Q: What chemical problem does this site pose for a binder?

A: The target, a TonB C-terminal domain-containing protein from Rhodanobacteraceae, presents a strand edge with backbone groups available for hydrogen bonding, amid hydrophobic and charged side chains. A binder has to cover the greasy surface without leaving buried polar groups unpaired. All structures and binding effects here are computed, not measured.

Q: The target sequence is: MNTKSRRLAQTLVLAMAAMSAAPLLAQSNERMVGPEQIQSYWIMLNTKVDADIPNSGSNMDKPGCVAVSYMIGSDGVPQNVTVRKVVPQSGLDAVAKSVVKNFRYGPALKNNTHEPVNTYFIVPFNLPADPAQRQSIVNACKLTGYDQA

The starting design, an 86-residue minibinder, is: MLRFEIPKVYEVEVLGDEIVALVSESLTDAIIAEARRLGRVAISVEPYGKDDVVEIRFKPSTDPRLPRLSDEEAAEELREFLRAQQ

Structure prediction before any mutation:
Amino acid sequence: MNTKSRRLAQTLVLAMAAMSAAPLLAQSNERMVGPEQIQSYWIMLNTKVDADIPNSGSNMDKPGCVAVSYMIGSDGVPQNVTVRKVVPQSGLDAVAKSVVKNFRYGPALKNNTHEPVNTYFIVPFNLPADPAQRQSIVNACKLTGYDQA
Amino acid sequence: MLRFEIPKVYEVEVLGDEIVALVSESLTDAIIAEARRLGRVAISVEPYGKDDVVEIRFKPSTDPRLPRLSDEEAAEELREFLRAQQ
């Protein structure tokens, strides 16, 4: 039992009853929201993210990307952080996973329920200056199954 | 150790009778000044999470000399202003 919530526990008894009557079904089916839509649900609070450098590393200097999937929990912390694509194959998968593990989110203004969502992020590496080439590289890491009704 | 910078995040929405903004704390004075030009007055500024993001709530000014923009029009002008700060 958390000490801060003991005084709130008597008020929370009423709130806990309301919460236990509320949205059980929402917890069983987490929404799949892609990078273009995630800001409607969760706002990234980080301005900088540090990443650990792996001690293994072929192709660390090649243009590429890594797609990392995760669930944003109701506390805004990534869970189930999983590398889904590495293009081209490289040791950058560990770097990308470390970046995403450090993400922190706050709920978007219309996300009153703090709804957990499944999302992904494309971590780019060594991108060239030309915008079309940058987009081509990022497109190679897009995942399917997100933003569907 | 590799540091990876994340682009600044901002959101502006009309919620009820208020315009609500989430912005980097460094933009607080600028957005308050711009909102005032658009006929909106800040009624609160609160931290949002542990990092340097703030939530700012705005209501219409009672000054009849200021613009009579709708909430949606003022919110869109604020989004354009914030986009230009990138």

How do they meet?

A: The binder's first strand pairs with the target backbone from Thr47 to Ala51. Its second and third strands cover target Leu109, and the loop carrying binder Tyr48 lies against target Leu45.

Q: Binder Leu15, in the second strand, rests on target Leu109. Is leucine 15 to tyrosine a favourable change?

A: No, it is predicted to be unfavourable, so the starting design stays. The candidate has no reliable pose from which to read contacts, though the larger ring may fit poorly beside target Leu109.

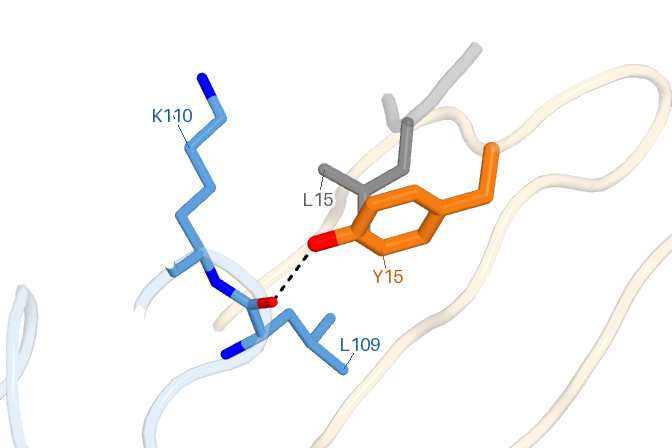
Leucine 15 to tyrosine, with the old side chain gray, the new one orange, and target Leu109 and Lys110 blue. The close-ups each come from a single predicted structure, whose polar contacts are dashed; some don't hold up in repeat predictions, and the text doesn't count them.

Q: Binder Val9 sits in a loop against target Ile43. Does valine 9 to serine gain or lose affinity?

A: It gains predicted affinity, making this the best design so far. The serine only grazes target Ile43 and Met44, so contacts do not explain the gain. Perhaps valine's branching next to the backbone suits this loop poorly.

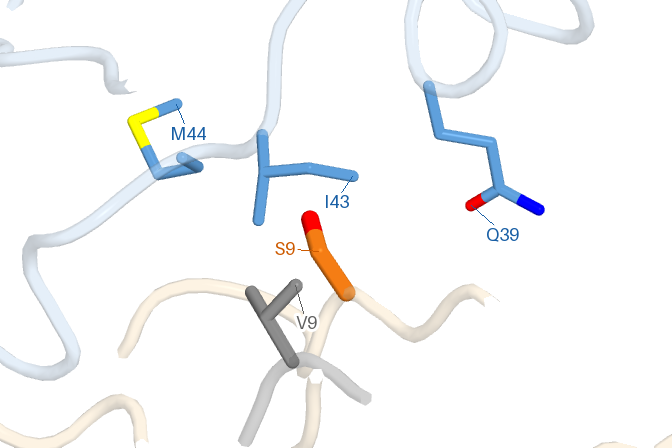
Valine 9 to serine, beside target Gln39, Ile43 and Met44.

Q: Binder Glu5, in the first strand, brushes target Thr47 and Lys48. Is glutamate 5 to arginine tolerated without loss of affinity?

A: No, predicted affinity is lost, and glutamate stays. No dependable pose emerges, but repulsion between the arginine and target Lys48 is a plausible cause.

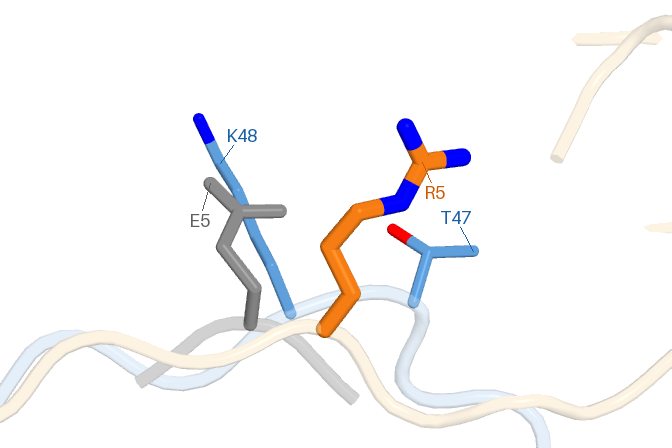
Glutamate 5 to arginine, near target Thr47 and Lys48.

Q: In the same strand, binder Phe4 pairs its backbone with target Val49 and nestles against target Ala51, Val99, Val123 and Phe125. With phenylalanine 4 to arginine, would the binder hold on more firmly?

A: No, far less firmly in the prediction, so phenylalanine remains. The bound arrangement is uncertain, but this hydrophobic patch probably offers a charged group nothing to repay the loss of its water.

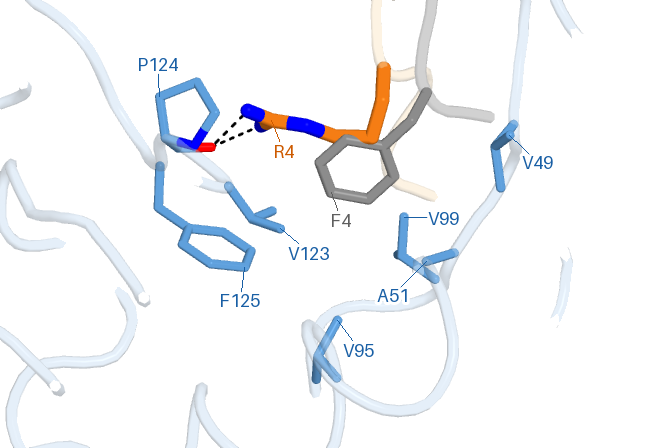
Phenylalanine 4 to arginine, among target Val49, Ala51, Val95, Val99, Val123, Pro124 and Phe125.

Q: Binder Glu11, in the second strand, touches target Ala108 and Leu109 and hydrogen-bonds to the latter's backbone. Is glutamate 11 to aspartate predicted to strengthen or weaken binding?

A: It is predicted to strengthen it greatly, and Asp11 joins Ser9 in the best design so far. Aspartate keeps the bond and packing with target Leu109 and trades target Ala108 for Ile43. Binder Phe4 also shifts, from target Ala51 and Phe125 to Phe121. The shorter side chain may let the binder seat better while making the same bond.

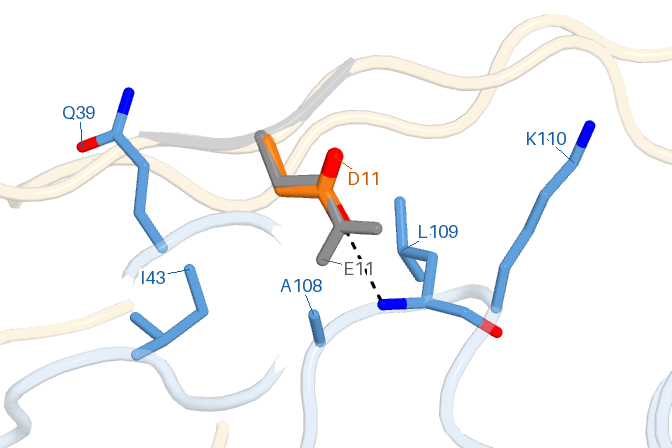
Glutamate 11 to aspartate, with the old binder laid onto the new pose, near target Gln39, Ile43, Ala108, Leu109 and Lys110.

Q: Binder Ser24, in the third strand, makes no lasting contact with the target. In which direction does serine 24 to histidine push binding?

A: Upward, by prediction, and the replacement is carried forward. Histidine lies against target Thr47 and hydrogen-bonds to it, probably spanning a gap that serine cannot. Binder Asp52 stops packing against that threonine, while binder Phe4 exchanges target Phe121 and Pro124 for Ala51, Val95 and Phe125.

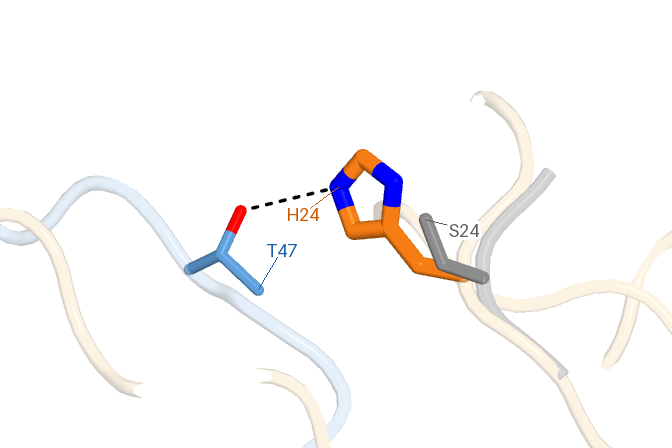
Serine 24 to histidine, beside target Thr47.

Q: Binder Glu13, in the second strand, touches target Leu109 and Lys110 and forms a salt bridge with the lysine. Is glutamate 13 to serine favourable?

A: No, the computed effect is unfavourable, and glutamate is kept. Serine still touches both residues, but the salt bridge is gone, which likely explains the loss. Binder Asp52 also loses its hydrogen bond to the backbone of target Thr47.

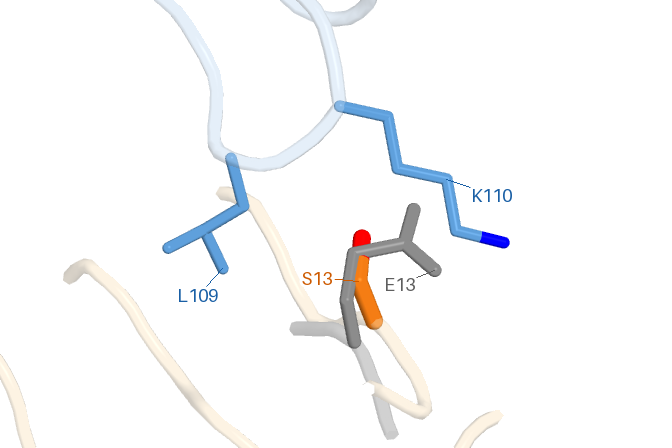
Glutamate 13 to serine, near target Leu109 and Lys110.

Q: From its loop, binder Tyr48 covers target Leu45 and Gly106 and hydrogen-bonds to the backbone of target Pro107. Does tyrosine 48 to phenylalanine gain or lose affinity?

A: Neither; modelled affinity is about the same, so tyrosine stays. Phenylalanine lies against the same residues without the hydrogen bond, suggesting that the hydroxyl adds little.

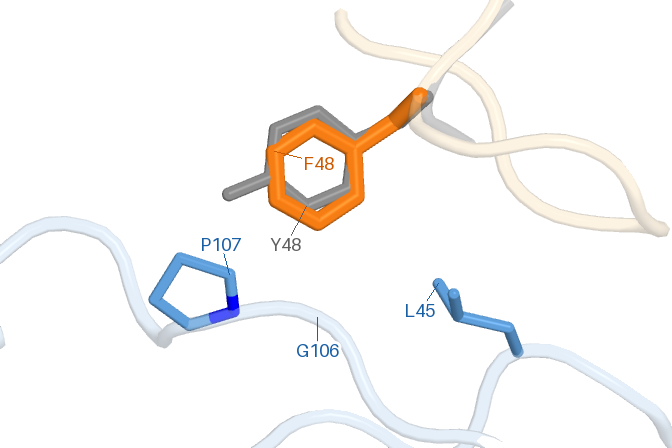
Tyrosine 48 to phenylalanine, with target Leu45, Gly106 and Pro107.

Q: Binder Tyr10, a loop residue, hydrogen-bonds through its backbone to target Gln39. Is tyrosine 10 to serine tolerated?

A: Yes, with predicted affinity essentially unchanged, though it is not adopted. Serine only skims target Gln39 and Ile43, so neither the ring nor that bond seems essential.

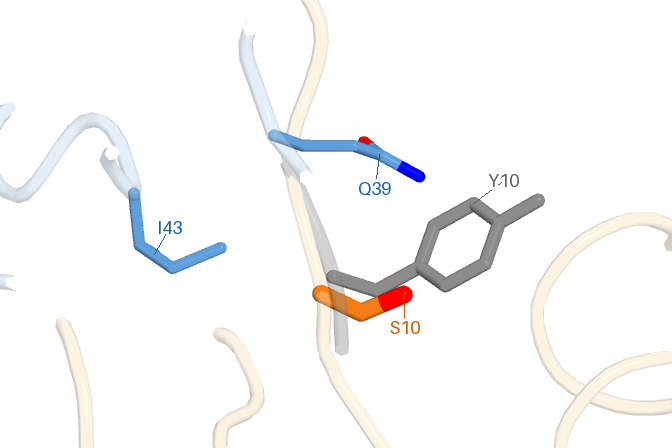
Tyrosine 10 to serine, beside target Gln39 and Ile43.

Q: In the best design so far, binder Glu5 leans on target Lys48. Would glutamate 5 to aspartate give a firmer hold?

A: No, the expected hold is about as firm as before, and glutamate remains. Aspartate forms a salt bridge with the lysine, while binder Ser9 loses its packing against target Met44. An added ion pair may bring little because water competes for both charges.

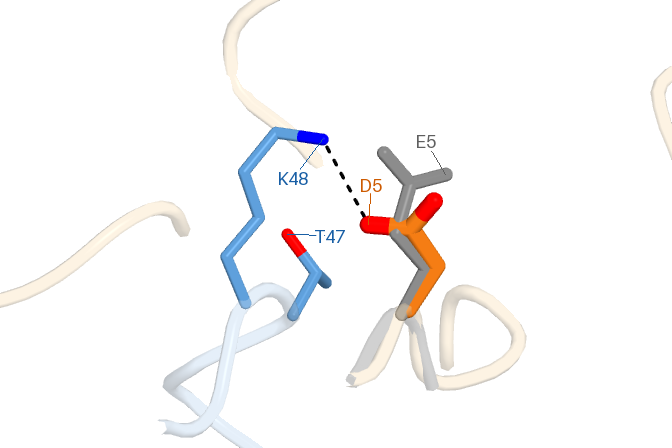
Glutamate 5 to aspartate, near target Thr47 and Lys48.

Q: Binder Ser9 now sits against target Ile43 and Met44 and hydrogen-bonds to the latter's backbone. Does serine 9 to methionine strengthen or weaken binding?

A: Neither; predicted binding stays about the same, and serine is retained. Methionine gives up the hydrogen bond but spreads over target Ile38, Gln39, Ile43 and Met44, which may compensate. Like serine, it lacks valine's branch next to the backbone.

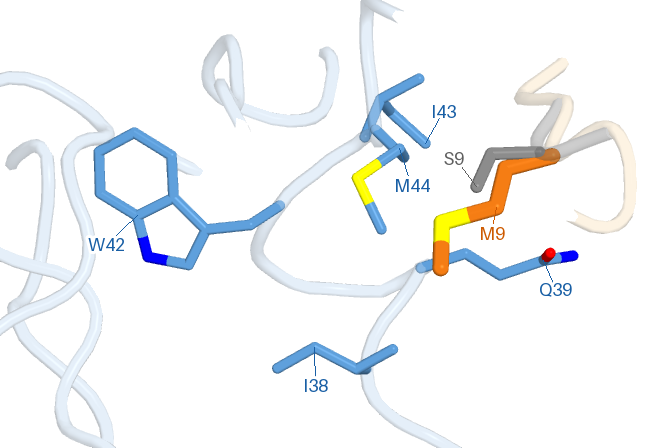
Serine 9 to methionine, among target Ile38, Gln39, Trp42, Ile43 and Met44.

Q: Binder Leu22, in the third strand, meets target Leu109. Which way does leucine 22 to isoleucine push binding?

A: Downward in the prediction, so leucine stays. Isoleucine reaches target Ile43 as well as Leu109, but binder Ile6 loses packing against target Thr47 and Phe121, as does binder Ser9 against target Met44. Moving the branch may nudge that loop out of place.

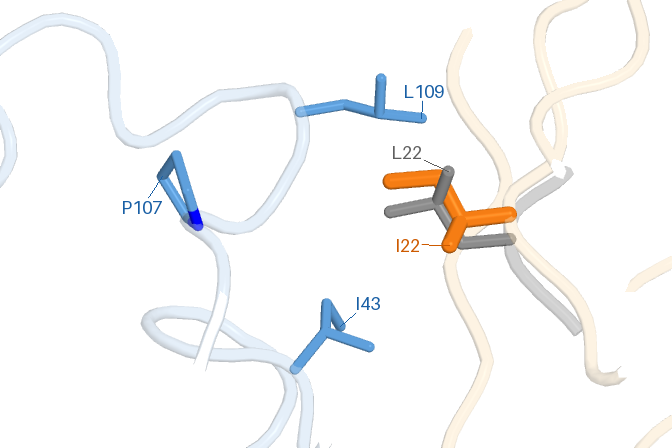
Leucine 22 to isoleucine, with target Ile43, Pro107 and Leu109.

Q: Binder Tyr10 still has its backbone bond to target Gln39. Is tyrosine 10 to phenylalanine a favourable change?

A: It is predicted to be neutral and is not carried forward. The bond persists, as one might expect of a contact that does not use the side chain.

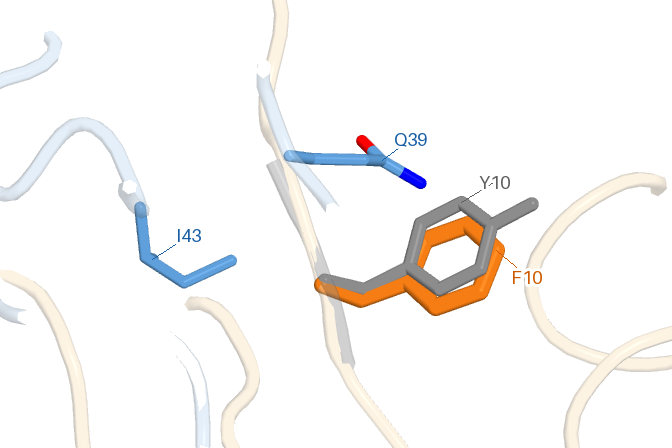
Tyrosine 10 to phenylalanine, beside target Gln39 and Ile43.

Q: Binder Gly49, in a loop, makes only glancing contact with target Leu45. Does glycine 49 to valine gain or lose affinity?

A: It loses predicted affinity, and glycine is kept. Valine settles against target Leu45, but binder His24 loses its hydrogen bond to target Thr47, and binder Asp51 comes away from target Leu45 and Asn46. The loop may depend on glycine's small size or backbone freedom.

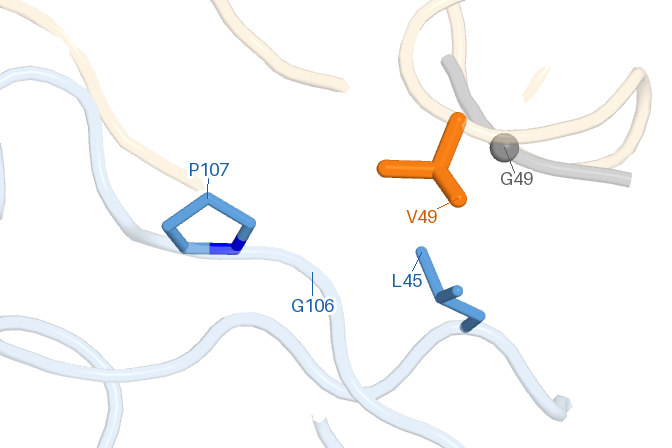
Glycine 49 to valine, near target Leu45, Gly106 and Pro107.

Q: Binder Tyr48 lies over target Leu45 and Gly106 and bonds to target Pro107. Is tyrosine 48 to arginine tolerated without loss of affinity?

A: No, computed affinity falls steeply, so tyrosine remains. Arginine still hydrogen-bonds to the backbone of target Pro107 but loses the ring's packing. Binder Met1 and Phe4 also leave target Ala51, and the latter leaves target Val95. Since phenylalanine is tolerated here, the ring probably matters more than the bond.

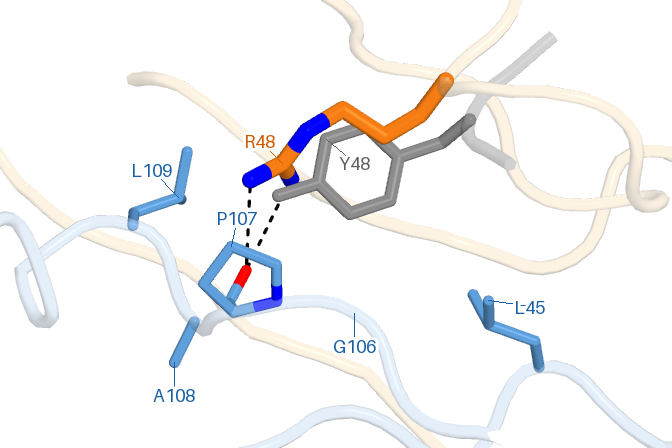
Tyrosine 48 to arginine, among target Leu45, Gly106, Pro107, Ala108 and Leu109.

Q: Binder Leu2, in the first strand, pairs its backbone with target Ala51 and touches target Ile53. With leucine 2 to serine, would the binder hold on more firmly?

A: No, it is expected to hold about as firmly, and leucine stays. Serine preserves both interactions, although binder Met1 and Arg3 lose packing against target Ala51 and Lys48, respectively. This position seems to work mainly through its backbone.

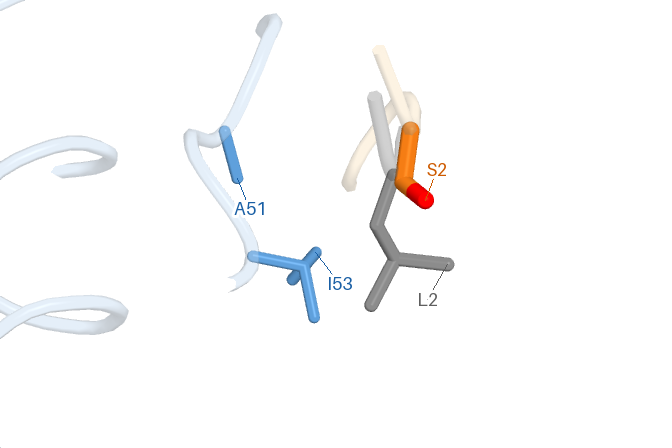
Leucine 2 to serine, beside target Ala51 and Ile53.

Q: Binder Met1, at the tip of the chain, rests on target Asp50 and Ala51. Does methionine 1 to glycine strengthen or weaken binding?

A: Neither; predicted binding is much the same, and methionine remains. Glycine merely brushes target Ala51, which suggests that the methionine's packing contributes little.

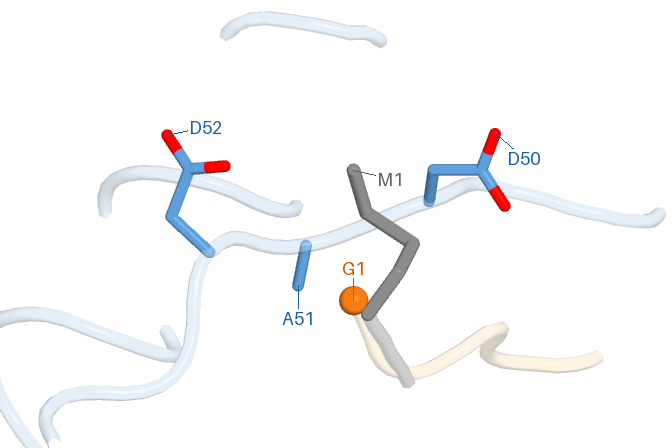
Methionine 1 to glycine, near target Asp50, Ala51 and Asp52.

Q: With binder Met1 still against target Asp50 and Ala51, in which direction does methionine 1 to arginine push binding?

A: Nowhere; modelled binding stays about level, and the replacement is not kept. Arginine makes only faint contact with target Asp50, Ala51 and Asp52, perhaps because the chain end is too mobile to hold a salt bridge.

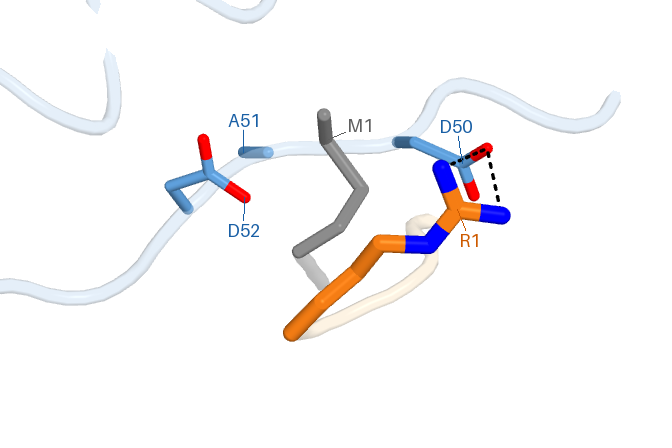
Methionine 1 to arginine, near target Asp50, Ala51 and Asp52.

Q: Which candidate is best overall?

A: The one combining valine 9 to serine, glutamate 11 to aspartate and serine 24 to histidine. It is predicted to bind far better than the start, with a confidently modelled interface. Its sequence is: MLRFEIPKSYDVEVLGDEIVALVHESLTDAIIAEARRLGRVAISVEPYGKDDVVEIRFKPSTDPRLPRLSDEEAAEELREFLRAQQ

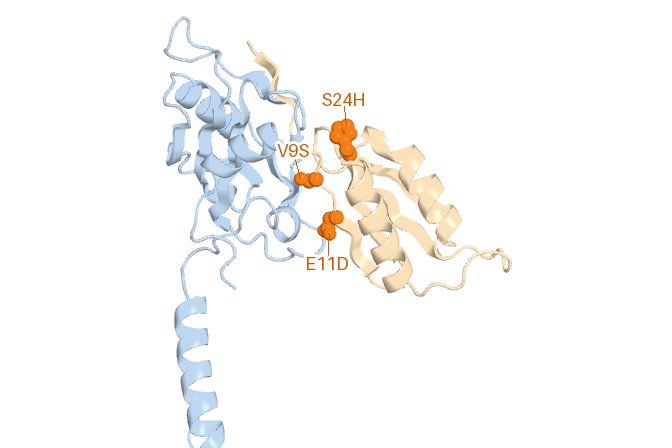
The whole final complex, with the target pale blue, the binder pale orange and the side chains that differ from the start as orange spheres.

Q: What does this target want from a binder?

A: The predictions favour a strand paired with target Thr47 to Ala51, supported by aromatic rings: binder Phe4 in the hydrophobic patch around target Val99, and tyrosine or phenylalanine at binder position 48 over target Leu45. Around target Leu109, they favour binder Leu15 and Leu22, the short Asp11 bonding to the target backbone, and Glu13 pairing with target Lys110. Elsewhere on the binder, they prefer His24 reaching target Thr47, glycine at 49, either acidic residue at 5, and serine or methionine at 9. Positions 1, 2 and 10 accept the replacements tried.

They argue most strongly against arginine in place of the binder's rings at 4 and 48. They also disfavour arginine at 5, serine at 13, tyrosine at 15, and side chains that branch next to the backbone at 9, 22 and 49, even where these touch more of the target.